The starting design was a 66-residue minibinder modelled against a nitrilase-related carbon-nitrogen hydrolase from Halobacteria.

Target sequence: MRMRQVATCQFEPAVGDTDSNIASIEKFARDLPDAVEFTVFPELCVTGYDLDIVQTQQFSIPGSMTERLSEVAHATETDLVVGLPEADGDSVYNSLVYISKSGVEATYRKQKLWGDEADQFDAGTTPVTVETSIGTLDYCCVTT

Starting binder sequence: MRRYTPEELRELLDGFGVPYEIDEDGRVVVVDLPEDFSFDDPEFERDRRVLARLFSYAGVPFRVVD

Structure prediction before any mutation:
């Protein structure tokens, strides 16, 4: 009987140490059961949640960081939902990516910014959906 | 972003009756879904609500579509 599974992982990111954070993502993804379709990791987990570090650590999407994450998805045979700061021109977004072994499948930019986030990030303006093997995920603004 | 404790995660998941496993440190939760589960199927509204709550604690904005 085929089982479908989804996972979440709430590891504690090392602020500013992206290599350590990617290694943690890989470690947790590798230890998951084979039936896990995708795994959700914490907001901004690539850098850690620190609004000062975001000023110096930002990533193009797609780019070298999402390529590393896609290699992790390939090696662990699970899709990854990962948060990271996104640079696009002069704008910086608090972005959430759905990553498969084929690359970035969708990018959601946080629309409702809280407190000091509005000083560091631009707000996204578009809700995003991603098609998964178990249906459509609808990324939208997190309320209250 | 507030992280659930292992006890809070167990209470959430037990309350919905969804089969799950949680690691020793409470960092990884694996949720079992029905074989025919789909986010698009209204029959699985309870399972979707569990997942939406669980994803929100990871900071992922997931909305259950009406």
């Amino acid at each position: 009987m085929r089982m479908r599974q989804v996972a979440t992982c709430q590891f504690e990111p090392a602020v500013g140490d992206t290599d350590s954070n990617i290694a943690s993502i890989e470690k947790f993804a590798r230890d998951l059961p084979d039936a896990v379709e995708f795994t959700v990791f914490p907001e901004l987990c690539v850098t850690g949640y620190d609004l000062d570090i975001v000023q110096t650590q930002q990533f193009s999407i797609p780019g070298s960081m999402t390529e590393r994450l896609s290699e992790v998805a390939h090696a662990t045979e699970t899709d990854l939902v990962v948060g990271l700061p996104e640079a696009d021109g002069d704008s910086v977004y608090n972005s959430l990516v759905y990553i498969s072994k084929s690359g970035v499948e969708a990018t959601y930019r946080k629309q409702k910014l809280w407190g000091d986030e509005a000083d560091q990030f631009d707000a996204g303006t578009t809700p995003v959906t991603v098609e998964t093997s178990i249906g459509t995920l609808d990324y939208c603004c997190v309320t209250t | 972003m507030r992280r659930y404790t292992p006890e809070e995660l167990r209470e959430l998941l037990d309350g919905f009756g969804v089969p799950y496993e949680i690691d020793e440190d409470g960092r990884v939760v694996v949720v079992d879904l029905p074989e025919d589960f789909s986010f698009d199927d209204p029959e699985f509204e309870r399972d979707r609500r569990v997942l939406a709550r669980l994803f929100s604690y990871a900071g992922v904005p997931f909305r259950v579509v009406d």

The binder's second strand lay alongside a target strand, with binder V29, V31 and L33 making backbone hydrogen bonds to target T8, V6 and R4. Its second helix placed F55 against target T8, F38 and V40, while its loops followed the target from I134 to V142. Nothing was measured in the laboratory; all structures and outcomes were computed.

## Candidate 1: positions 40 and 61

With D to N at position 40 and P to Y at position 61 in place, the binder was predicted to match the starting design, which remained the running best. Binder N40 lost the aspartate's hydrogen bonds to target T136, while Y61, which has the backbone NH that proline lacks, gained a backbone bond to target C140. These loop changes may have offset each other.

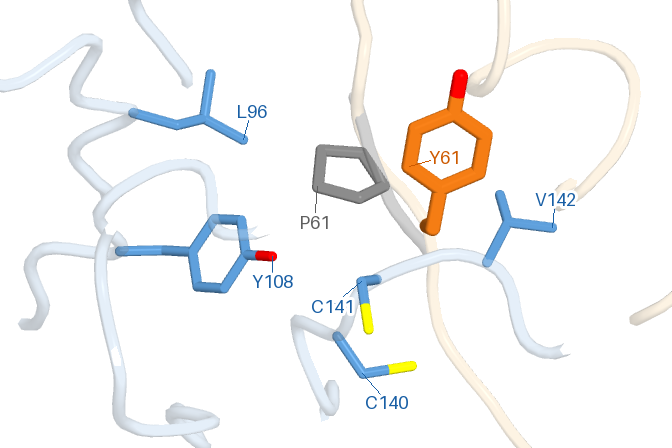
P to Y at position 61, with the old side chain gray, the new one orange and target residues, including C140 and V142, blue. Only one of the repeated predictions is pictured each time, with dashes for its possible hydrogen bonds; the text counts only contacts that most of the models share.

## Candidate 2: positions 30, 55 and 58

When V to L at position 30, F to W at position 55 and A to V at position 58 were tried, predicted binding rose. On the binder's strand, L30 added target A7 to its contacts. On the helix, W55 kept the phenylalanine's partners, reached target V6 and L137, and hydrogen-bonded to T8, as an indole can and a phenyl ring cannot. Where alanine had only grazed the target, V58 rested against T8, Q10 and P42 and made a backbone bond to E43.

Fuller packing probably explained the gain, although no edit was isolated. All three were carried forward.

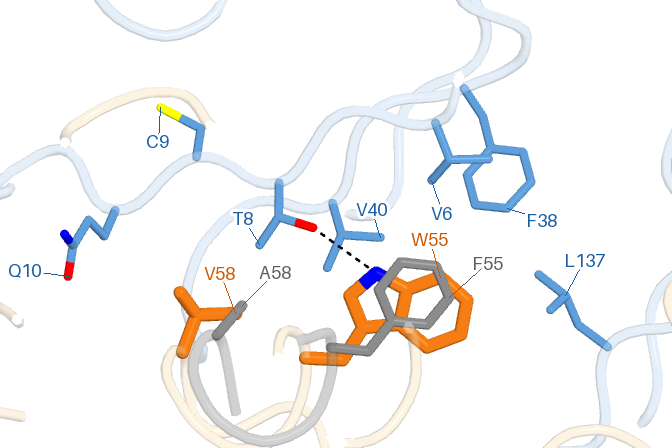
F to W at position 55 and A to V at position 58, with target V6, T8, Q10, F38 and V40.

## Candidate 3: positions 35, 59 and 63

The result for E to I at position 35, G to K at position 59 and R to W at position 63 was that predicted binding deteriorated sharply. Of these binder loop residues, only R63 had been closely engaged, at target D138 and C140. The variant could not be placed reliably, so its contacts offered no explanation.

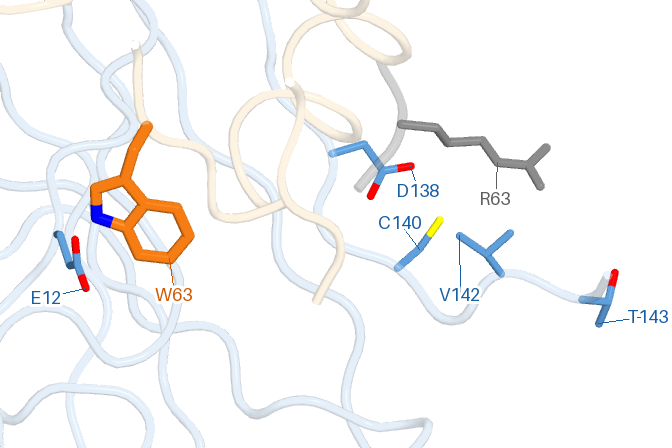
R to W at position 63, laid onto the earlier design's pose, with target D138, C140 and V142.

## Candidate 4: positions 39 and 55

In the presence of F to L at position 39 and W to F at position 55, modelled binding appeared greatly diminished. Binder L39 kept its loop's backbone bond to target I134 but no longer reached F38. Binder F55 lost the contact with target L137 and the hydrogen bond to T8. Shrinking two side chains on the same hydrophobic patch may have left it underfilled.

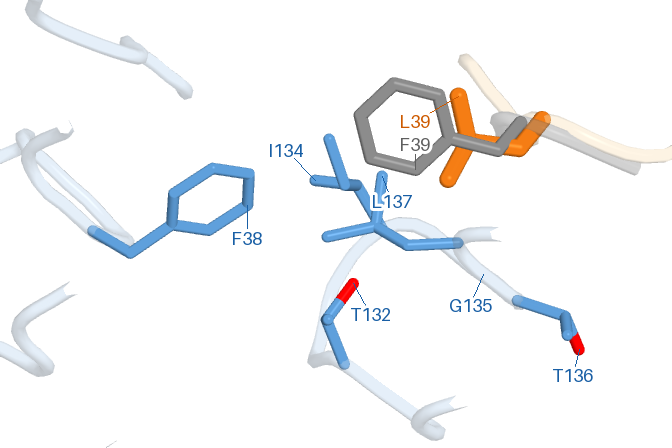
F to L at position 39, with target F38, I134 and L137.

## Candidate 5: positions 16, 30 and 65

For the variant with F to N at position 16, L to V at position 30 and V to R at position 65, the predicted strength of binding persisted. Position 16, in the binder's first helix, made no lasting target contact in either form. Binder V30 lost target A7 and P33, while R65 formed a salt bridge with target D138, possibly compensating. The edits were not kept.

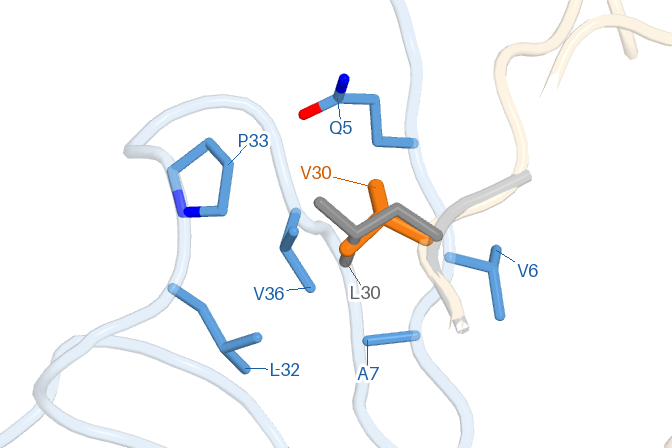
L to V at position 30, with target Q5, A7 and P33.

## Candidate 6: positions 4, 26 and 37

With Y to N at position 4, G to H at position 26 and F to V at position 37 in place, the binder was predicted to fall far short of the running best. Binder Y4 and G26 had bonded through their backbones to target Q10, and F37 had lain against target I134. No dependable pose emerged, leaving it unclear which loop edit mattered.

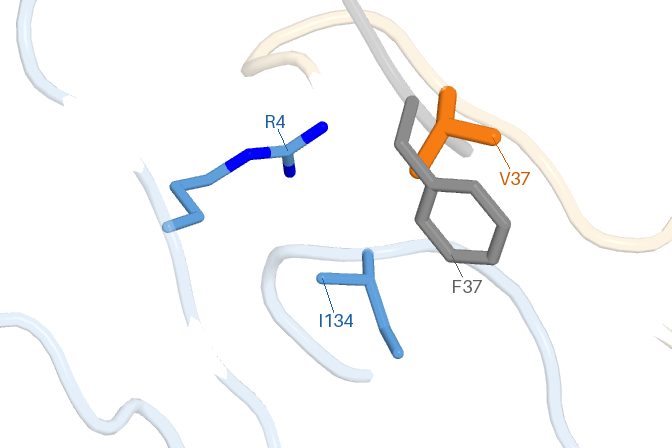
F to V at position 37, with target R4 and I134.

## Candidate 7: positions 32 and 61

When D to T at position 32 and P to T at position 61 were tried, computed binding rose, and both edits joined the running best. Binder T32 preserved the hydrogen bond to target Q5 and added contact with M3; threonine also suits strands better than aspartate does. Position 61 only skimmed the target before and after. Elsewhere, binder W55 gained target I134, while F39 lost its packing against target F38 and I134, so the source of the gain remained uncertain.

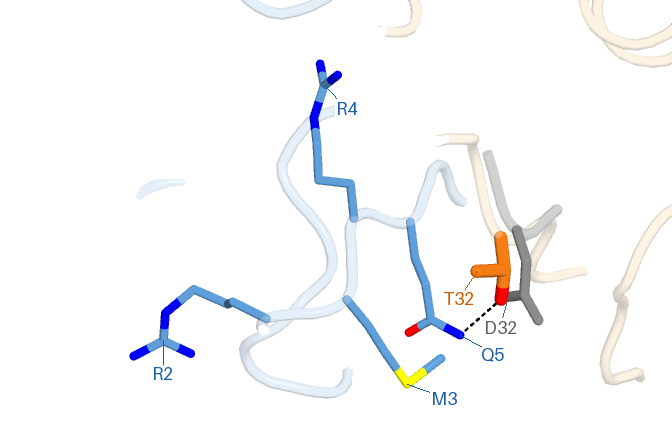
D to T at position 32, with target M3 and Q5.

## Candidate 8: positions 28 and 30

The finding for V to F at position 28 and L to W at position 30 was that predicted binding deteriorated. The new phenylalanine kept contact with target F28 and added C9 and L32. The tryptophan exchanged target Q5 and A7 for L32 and V36. Binder L33, D40 and W55 also lost contacts, suggesting that two bulky rings on the strand disturbed the wider fit.

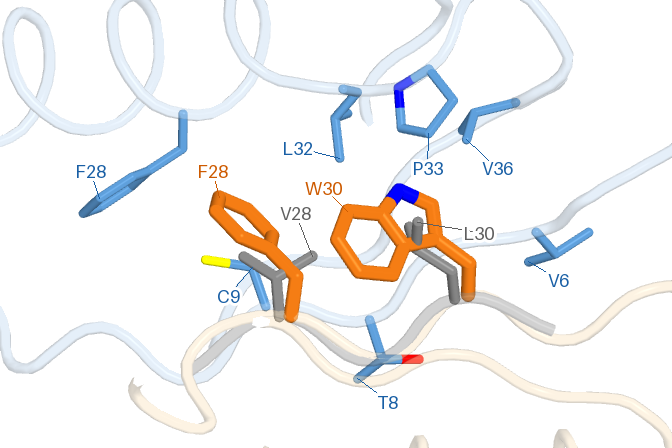
V to F at position 28 and L to W at position 30, with target C9, F28, L32, P33 and V36.

## Candidate 9: positions 37, 40 and 51

In the presence of F to G at position 37, D to S at position 40 and L to H at position 51, modelled binding appeared much weaker. The original residues had engaged target I134, T136 and V6, respectively, whereas their replacements made little or no contact. Binder F39 also lost its backbone bond to target I134, perhaps because a flexible glycine loosened the loop.

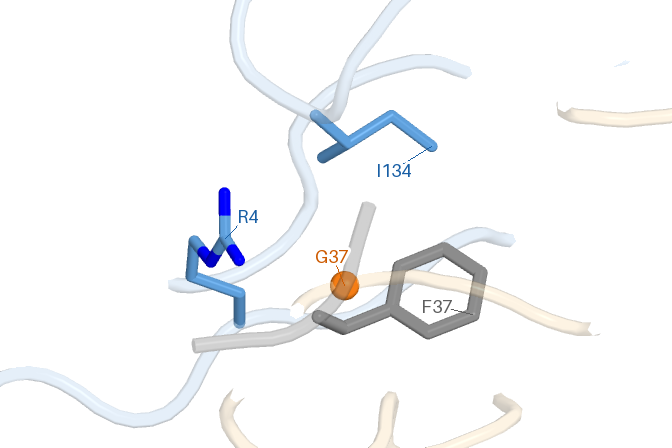
F to G at position 37, with target R4 and I134.

## Candidate 10: positions 28, 55 and 58

For the variant with V to E at position 28, W to V at position 55 and V to L at position 58, the predicted strength of binding shrank greatly. Binder V55 retained only target V40 from the tryptophan's broad footprint, and E28 set a charge beside the hydrophobic target F28. Either could have outweighed the contacts that binder L58 added with target V40 and F41.

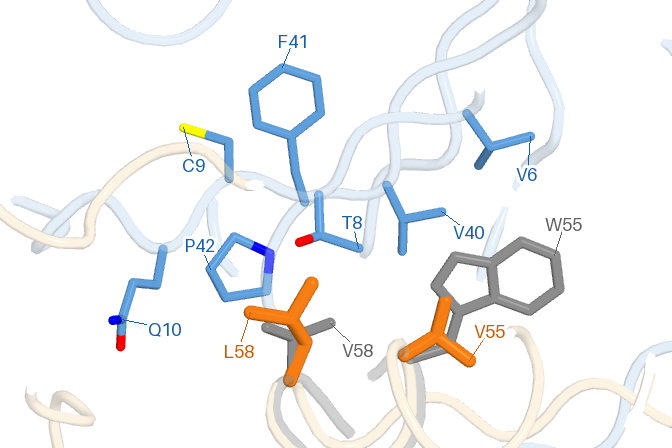
W to V at position 55 and V to L at position 58, with target T8, V40, F41 and P42.

## Candidate 11: positions 55 and 58

With W to F at position 55 and V to S at position 58 in place, the binder was predicted to underperform the running best. Binder F55 lost target I134 and the hydrogen bond to T8. Binder S58 kept the backbone bond to target E43 but none of the valine's packing. The helix thus seemed less well seated, though either edit could have been responsible.

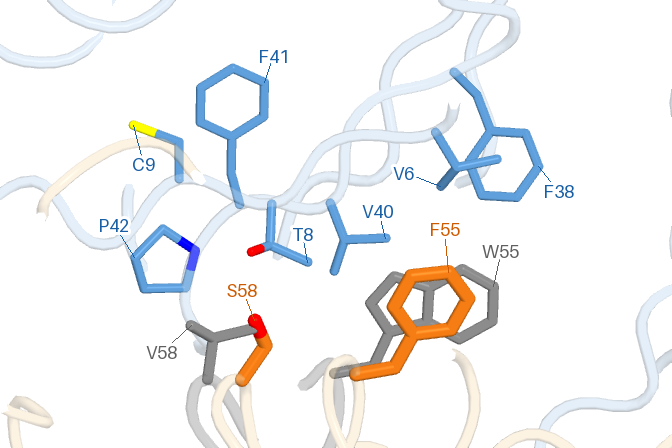
W to F at position 55 and V to S at position 58, with target T8, F38, V40 and P42.

## Candidate 12: positions 30 and 58

When L to V at position 30 and V to A at position 58 were tried, computed binding dropped steeply. Binder V30 traded target A7 and P33 for V36, and A58 no longer reached target T8, Q10 or P42. Because valine at position 30 had been tolerated in candidate 5, position 58 was the likelier cause, although the accompanying edits differed.

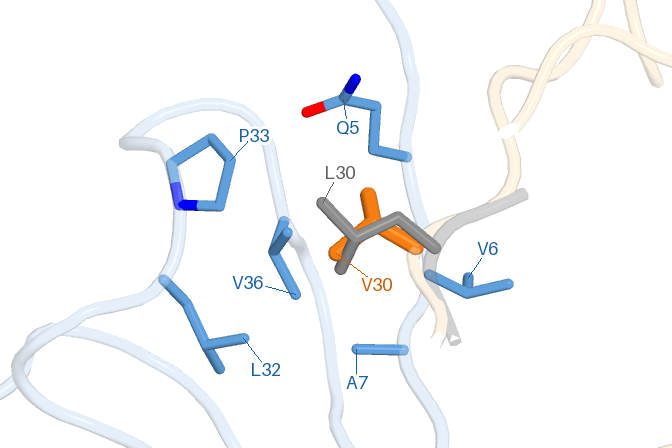
L to V at position 30, with target A7, P33 and V36.

## Candidate 13: position 4

The result for Y to H at position 4 was that predicted binding held steady, and the edit was not kept. Both residues bonded to target Q10 through the backbone, which probably left this loop position fairly insensitive to its side chain.

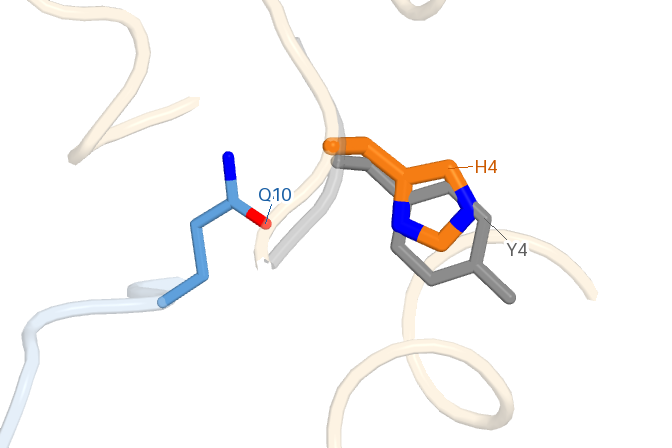
Y to H at position 4, with target Q10.

## Candidate 14: positions 4 and 60

In the presence of Y to L at position 4 and V to I at position 60, modelled binding appeared unaffected, and the running best stood. Binder L4 preserved the backbone bond to target Q10. In its loop, I60 kept target V40 and L96 and added E43, while binder R63 lost its salt bridge to target D138. The gain and loss may have balanced.

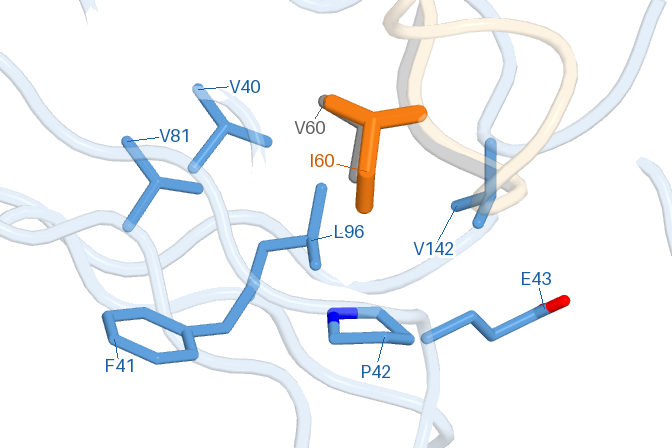
V to I at position 60, with target V40, E43 and L96.

## Candidate 15: position 62

For the variant with F to V at position 62, the predicted strength of binding grew, and the edit was carried forward. This loop phenylalanine had touched target V81, L137 and Y139, whereas valine touched only Y139. Binder W55, however, regained target L137. The smaller side chain may have let the tryptophan settle better, since the contacts at position 62 alone did not explain the gain.

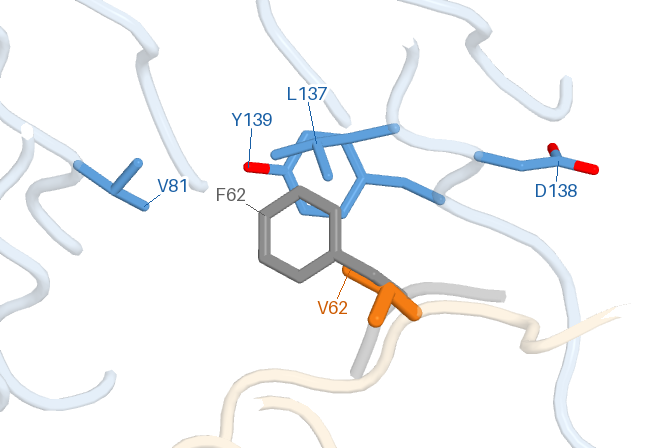
F to V at position 62, with target V81, L137 and Y139.

## Candidate 16: position 58

With V to S at position 58 in place, the binder was predicted to underperform the running best. Serine retained target P42 and the backbone bond to E43 but lost T8 and Q10. This isolated edit suggested that valine's nonpolar bulk mattered, consistent with candidates 11 and 12.

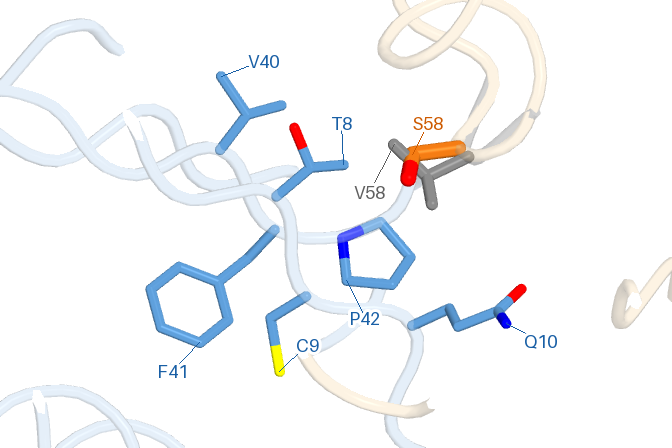
V to S at position 58, with target T8, Q10 and P42.

## The final design

Candidate 15 was the best overall, with a confidently modelled interface and far better predicted binding than the start. It carried L30, W55 and V58 from candidate 2, T32 and T61 from candidate 7, and its own V62.

Final binder sequence: MRRYTPEELRELLDGFGVPYEIDEDGRVVLVTLPEDFSFDDPEFERDRRVLARLWSYVGVTVRVVD

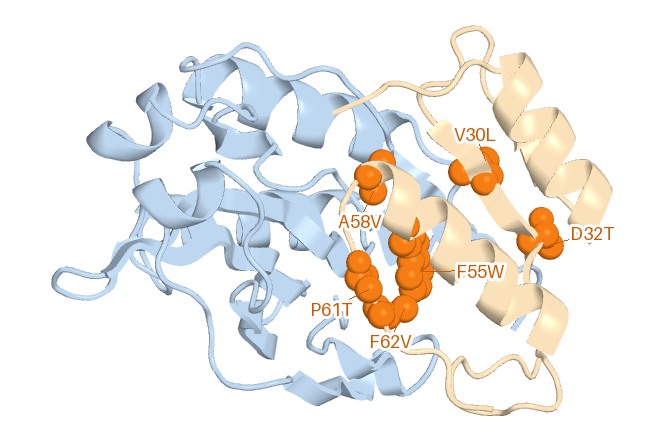
The whole final complex, with the target pale blue, the binder pale orange and side chains that differ from the start as orange spheres.

The predictions favored a binder whose strand paired with target R4 to T8 and whose helix filled the adjacent, largely hydrophobic surface. Single edits supported valine over serine at binder position 58 and valine over phenylalanine at 62. Combined edits pointed, less directly, to tryptophan at 55 for broad packing and a hydrogen bond to target T8, and to moderately sized strand residues in binder V28, L30 and T32. They also favored keeping binder F37, F39 and D40 against target I134 to L137, whereas position 4, which bonded through its backbone, tolerated histidine and leucine. The changes to avoid, on these predictions, were alanine or serine at 58, paired bulky rings at 28 and 30, and combinations that shrank the aromatic side chains at 37, 39 or 55.